User: The target is an HTH araC/xylS-type domain-containing protein from Steroidobacteraceae.

Target sequence: MNQQMPFTAQIVPSVSSPPRPELPLWKSRRVKEYIDSNLDRPIRNSELADVARLSRSHFCRAFHNSTGNPPHEYIIRRRIERAQQLMRSTRTPLNQIALECGLVDQAHLARLFRRIVGVTPRAWRTAQVGTT

Starting nanobody, numbered sequentially: QVQLVESGGGLVRTGGSLRLSCAASGSILSRNNVKWYRQAPGLQREWIATIITSGAVFYASSVEGRFTGSRENEETVYLYLNNLEPEDTAVYYCEVGIRGTRLSYWGQGTQVTVSS

Model: All structures and binding outcomes here come from computational prediction, not measurement.

User: What does the first trial, p.Ile52Lys in the binder's CDR2, do?

Model: Predicted affinity is lower. Ile52 rests against the target's Glu100, but with lysine no reliable binding pose emerges. Lysine could in principle pair with that glutamate, though the target's nearby Arg82 may repel it. The starting design remains the reference.

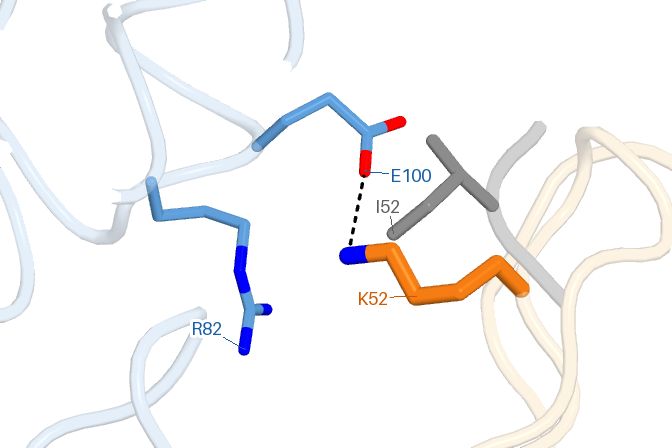
Position 52 in p.Ile52Lys, with the old side chain gray, the new one orange, and target residues Arg82 and Glu100 blue. In every panel, a dashed line is a polar contact in that particular model; the description keeps to bonds found in a majority of the models.

User: And p.Lys35Gln, in CDR1?

Model: Computed binding goes down, and the pose becomes uncertain. Despite sitting near the target's positive Arg41, Lys35 forms a salt bridge with target Asp40 and a hydrogen bond to the backbone of Ser37. Neutral glutamine cannot form that bridge, which probably explains the loss.

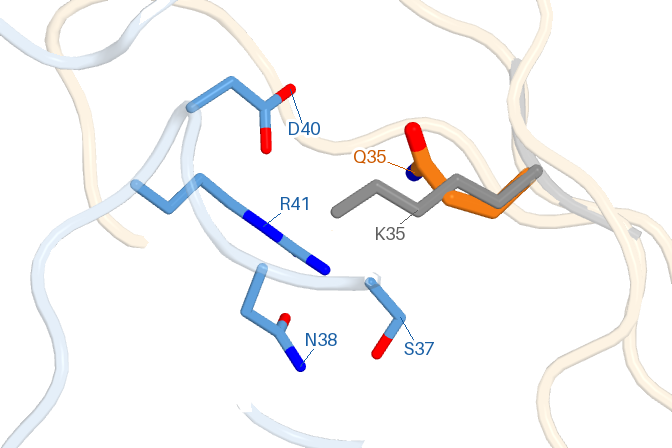
The p.Lys35Gln variant overlaid on the reference pose, near target Ser37, Asp40 and Arg41.

User: What about p.Ile52Tyr/p.Thr101Val?

Model: Predicted binding is much stronger, and this becomes the reference. Tyr52 keeps isoleucine's contact with target Glu100, adds packing against Arg82 and Leu86, and hydrogen-bonds to Arg82. In CDR3, Thr101 only grazes target Arg41 and Pro42, and valine makes no lasting contact. Elsewhere, binder Lys35 now lies against target Arg41, and binder Thr53 gains a hydrogen bond to target Gln96. Tyrosine's broad ring and polar tip plausibly suit this mixed surface, but neither substitution is tested alone.

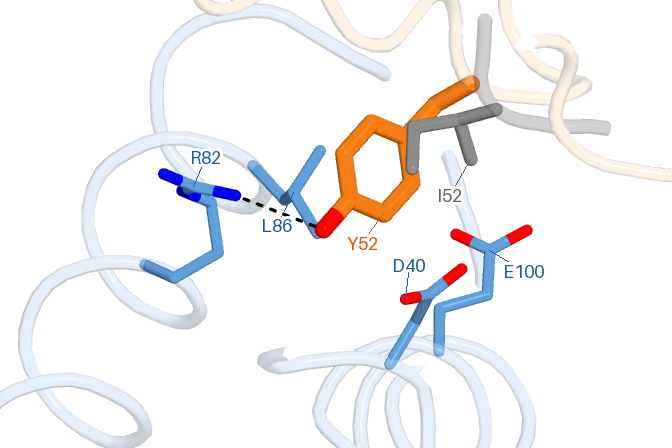
The p.Ile52Tyr substitution beside target Arg82, Leu86 and Glu100.

User: How does p.Asn33Asp/p.Lys35Leu/p.Tyr52Phe/p.Phe58Leu fare?

Model: Predicted affinity is far lower, with no dependable pose. In the reference, CDR1's Asn33 hydrogen-bonds to target Asp40, and CDR2's Phe58 lies against target Arg82, Gln85 and Leu86. The variant brings a negative charge toward Asp40 while removing the binder's Lys35 charge, Tyr52 hydroxyl and Phe58 ring. Any of these could contribute.

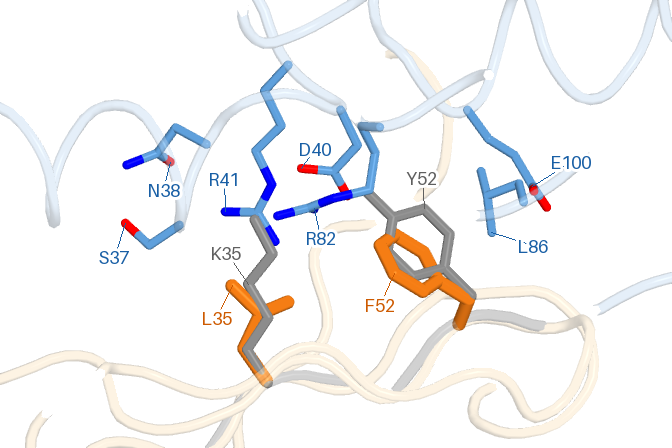
The p.Tyr52Phe and p.Lys35Leu substitutions overlaid on the reference pose, near target Asp40, Arg41 and Arg82.

User: What happens with p.Phe58Gly/p.Arg102Lys?

Model: Computed binding goes down. Lacking a side chain, Gly58 hardly reaches target Arg82, Gln85 and Leu86. In CDR3, Arg102 forms a salt bridge with target Glu47, whereas lysine finds no stable partner. Binder Tyr52 also stops packing against Arg82. New hydrogen bonds, from binder Ser54 to target Glu100 and binder Glu64 to target Gln85, apparently fail to compensate.

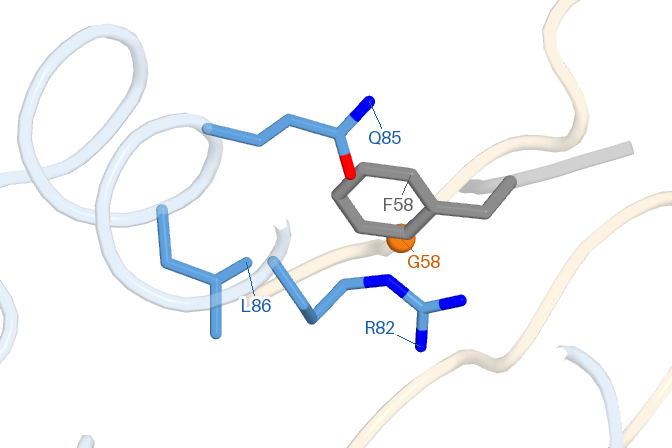
The p.Phe58Gly substitution facing target Arg82, Gln85 and Leu86.

User: And p.Phe58Tyr by itself?

Model: Predicted binding is much weaker. The ring still meets target Arg82 and Gln85 but leaves Leu86, and the added hydroxyl finds no hydrogen bond. The binder's framework Trp47 loses target Asp36, while its Arg99 gains target Leu99. These modest shifts do not readily explain so large a drop.

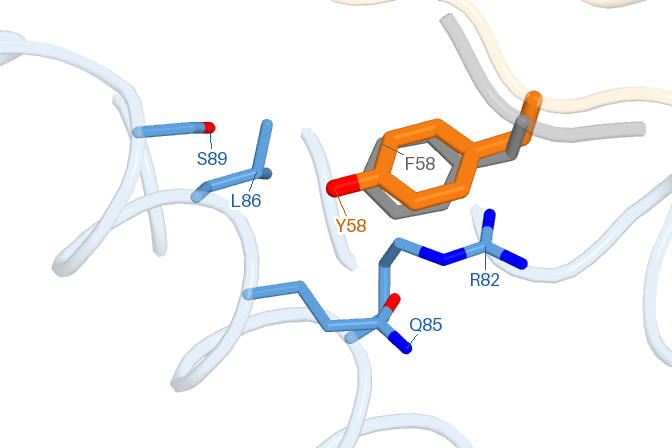
The p.Phe58Tyr substitution with target Arg82, Gln85, Leu86 and Ser89.

User: What does p.Ser54Gln/p.Arg102Gln do?

Model: Predicted affinity is essentially unchanged, so the reference stays. CDR2's Ser54 sits against target Thr90, while Gln54 only brushes Thr92 and Glu100. Binder Gln102, skimming target Pro42 and Arg44, gives up the Glu47 salt bridge but also removes a positive charge near Arg44. Those effects may cancel.

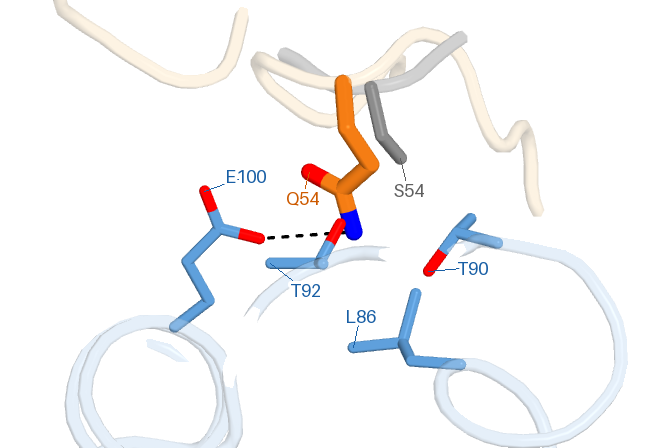
The p.Ser54Gln substitution near target Thr90, Thr92 and Glu100.

User: How about p.Asn33Tyr/p.Thr53Lys?

Model: Computed binding goes down sharply. Tyr33 keeps the hydrogen bond to target Asp40 and adds packing there. In CDR2, however, Thr53 hydrogen-bonds to target Gln96 and Glu100, which lysine scarcely contacts. Binder Lys35 also loses its packing against target Arg41. A short hydroxyl side chain may fit position 53 better than a long, charged one, though the two substitutions cannot be separated.

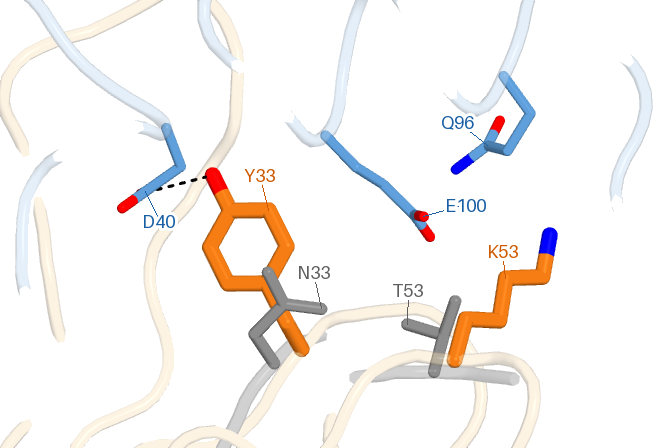
The p.Asn33Tyr and p.Thr53Lys substitutions with target Asp40, Gln96 and Glu100.

User: What comes of p.Lys35Asp/p.Tyr52Gly/p.Ser54Glu/p.Phe58Leu?

Model: Predicted binding is far weaker, and the binder has no well-defined placement. The aromatic rings at binder positions 52 and 58 are gone, and the new acids at 35 and 54 would lie near target Asp40 and Glu100. Lost packing and charge repulsion are both plausible causes.

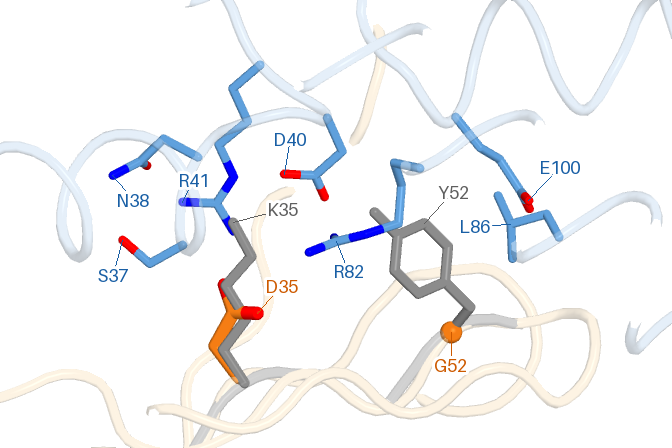
The p.Lys35Asp and p.Tyr52Gly substitutions overlaid on the reference pose, near target Asp40, Arg82 and Glu100.

User: And p.Ala56Ile, in CDR2?

Model: Predicted affinity is higher, making this the reference. Alanine only just reaches target Leu86, Ser89 and Thr90, whereas isoleucine packs against Thr90, suggesting room for a larger nonpolar group. Binder Trp47, Thr53 and Arg99 also gain packing against target Glu33, Glu100 and Leu99, respectively, although binder Gln44 loses its hydrogen bond to target Arg30 and Trp47 leaves Asp36.

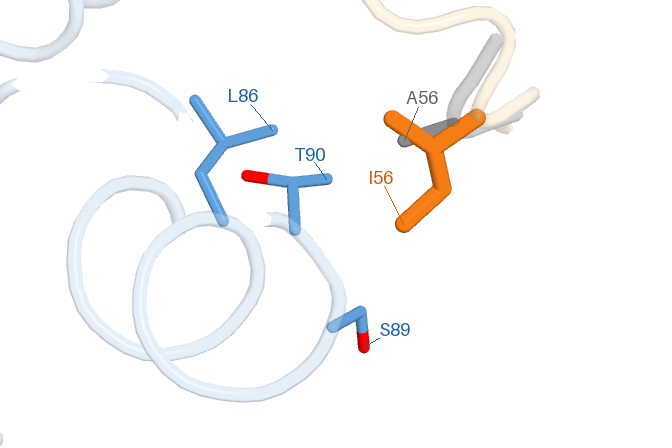
The p.Ala56Ile substitution beside target Leu86, Ser89 and Thr90.

User: What is the result of p.Tyr52Glu/p.Thr53Ser/p.Ser54Val/p.Ile56Val?

Model: There is a large fall in computed binding. Binder Glu52 forms a salt bridge with target Arg82, but loses the ring's packing and sits near the like-charged Glu100. Ser53 keeps a hydrogen bond to Glu100 but not to Gln96. The binder's Val54 and Val56 leave target Thr90 for Glu100 and Leu86, respectively. The new salt bridge seems unable to offset the combined losses.

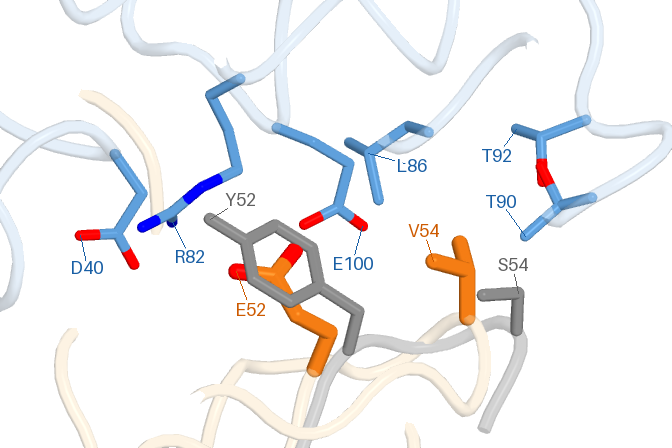
The p.Tyr52Glu and p.Ser54Val substitutions with target Arg82, Thr90 and Glu100.

User: What about p.Lys35Asn/p.Thr53His/p.Ile56Asn/p.Phe58Trp?

Model: Predicted affinity is much lower, and no trustworthy pose is found. The binder loses the Lys35 charge that pairs with target Asp40, the Thr53 hydroxyl and the nonpolar Ile56. Tryptophan may also crowd the space by target Arg82 and Gln85, but individual effects are unresolved.

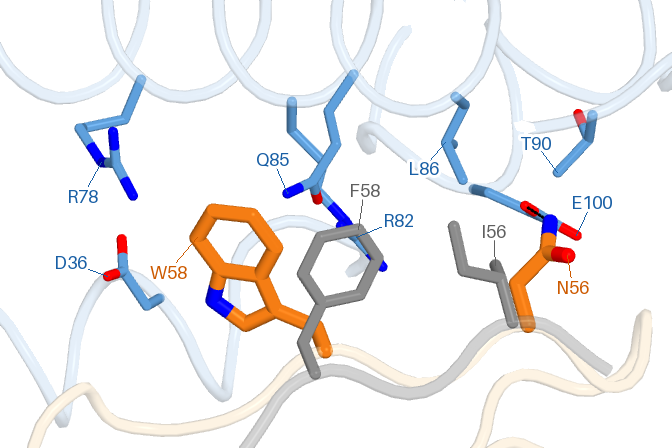
The p.Phe58Trp and p.Ile56Asn substitutions overlaid on the reference pose, near target Arg82, Gln85 and Thr90.

User: And p.Asn33Ser/p.Phe58Pro/p.Glu95Asp/p.Gly97Trp?

Model: Computed binding goes down steeply, leaving the pose in doubt. The shorter Ser33 and Asp95 may fall short of the reference's hydrogen bond to target Asp40 and salt bridge with Arg41. Proline removes the ring at 58 and could distort the binder's strand, while CDR3's Trp97 adds bulk where glycine just skirts Arg41.

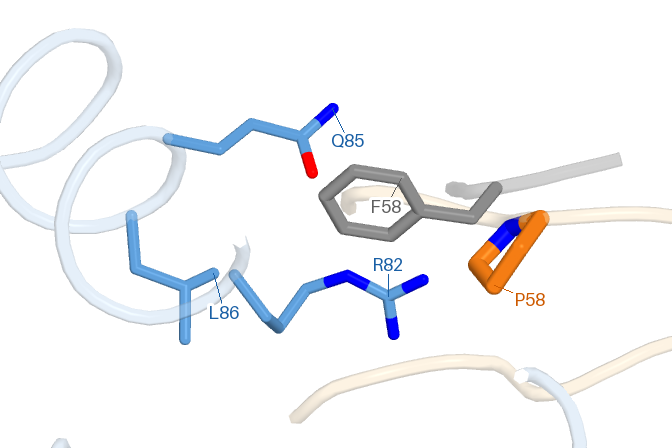
The p.Phe58Pro substitution near target Arg82, Gln85 and Leu86.

User: How does p.Thr50Ser/p.Tyr52Leu/p.Thr53Met/p.Ser54Ala turn out?

Model: Predicted binding is considerably weaker. Binder position 50 stays marginally in touch with target Ser37. Leu52 retains only target Leu86, and Met53 lies against Gln96 and Glu100 without threonine's hydrogen bonds. Ala54 trades Thr90 packing for a backbone hydrogen bond to Glu100. Greasy side chains alone appear not to satisfy this partly polar patch.

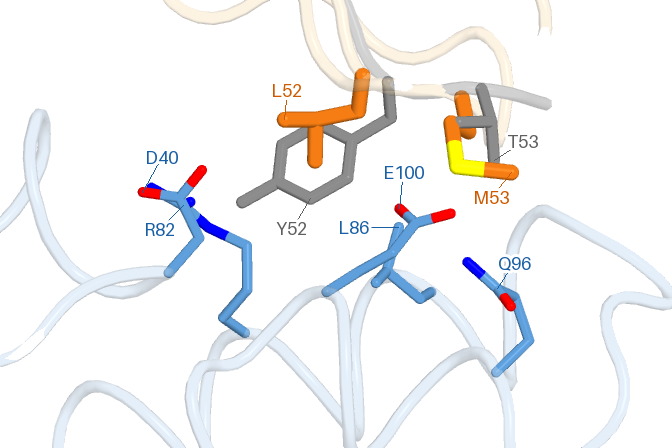
The p.Tyr52Leu and p.Thr53Met substitutions with target Arg82, Leu86, Gln96 and Glu100.

User: What does p.Ile56Phe/p.Val57Thr/p.Phe58Tyr/p.Leu103Ala do?

Model: Computed binding goes up, and this becomes the reference. Phe56 spreads over target Gln85, Leu86 and Ser89 instead of Thr90. Tyr58 now packs against target Asp36 and Arg82 and hydrogen-bonds to Arg78. Binder positions 57 and 103 make no persistent contact before or after. Since p.Phe58Tyr alone lowers predicted affinity in the earlier background, its neighbors probably matter: Phe56 may cover Gln85 and Leu86 while tyrosine turns toward a polar partner. No variant isolates that effect.

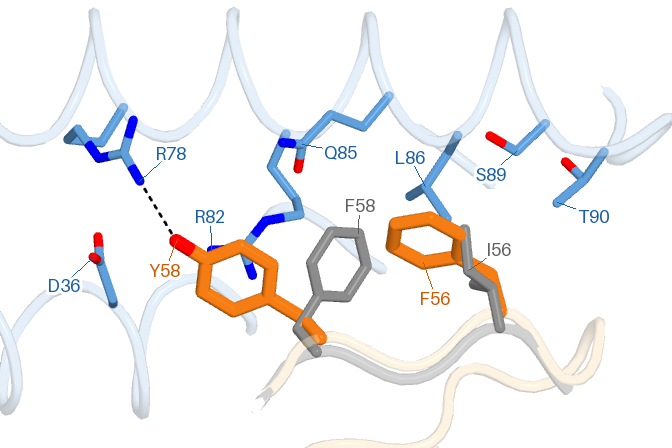
The p.Phe58Tyr and p.Ile56Phe substitutions with target Asp36, Arg78, Arg82, Gln85, Leu86 and Ser89.

User: Which design is best overall?

Model: That last one, with a confidently modelled interface and predicted binding much stronger than at the start. It carries p.Ile52Tyr/p.Ala56Phe/p.Val57Thr/p.Phe58Tyr/p.Thr101Val/p.Leu103Ala.

Final sequence: QVQLVESGGGLVRTGGSLRLSCAASGSILSRNNVKWYRQAPGLQREWIATIYTSGFTYYASSVEGRFTGSRENEETVYLYLNNLEPEDTAVYYCEVGIRGVRASYWGQGTQVTVSS

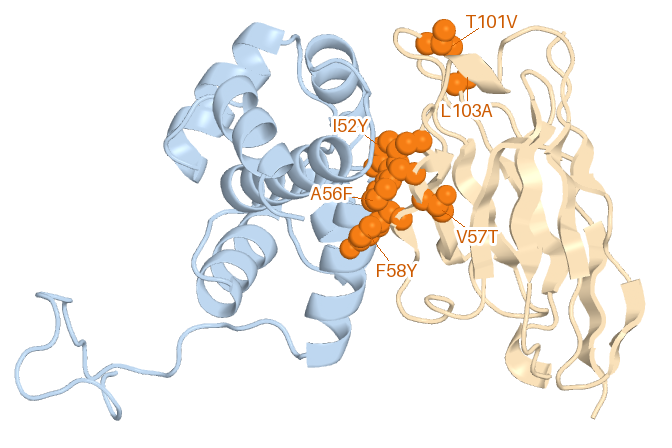
The whole final complex, with the target pale blue, the binder pale orange and side chains that differ from the start as orange spheres.

User: What does this target want from a binder?

Model: The predictions favor aromatic CDR2 side chains with well-placed hydroxyls: Tyr52 across target Arg82, Leu86 and Glu100, a bulky nonpolar residue at 56, and a ring at 58. Tyrosine there is favored only in the combination that includes Phe56. Binder Thr53 supplies short-range hydrogen bonds to target Gln96 and Glu100.

At the neighboring charged patch, the predictions favor keeping the binder's positive Lys35 and polar Asn33 against target Asp40, and its acidic Glu95 against Arg41. Binder positions 54 and 102 seem more tolerant.

They disfavor lysine at 52 and removing the charge at 35. Shrinking the rings, placing acids at 52 or near target Asp40, and replacing Thr53 also look risky, although that evidence comes from combined substitutions.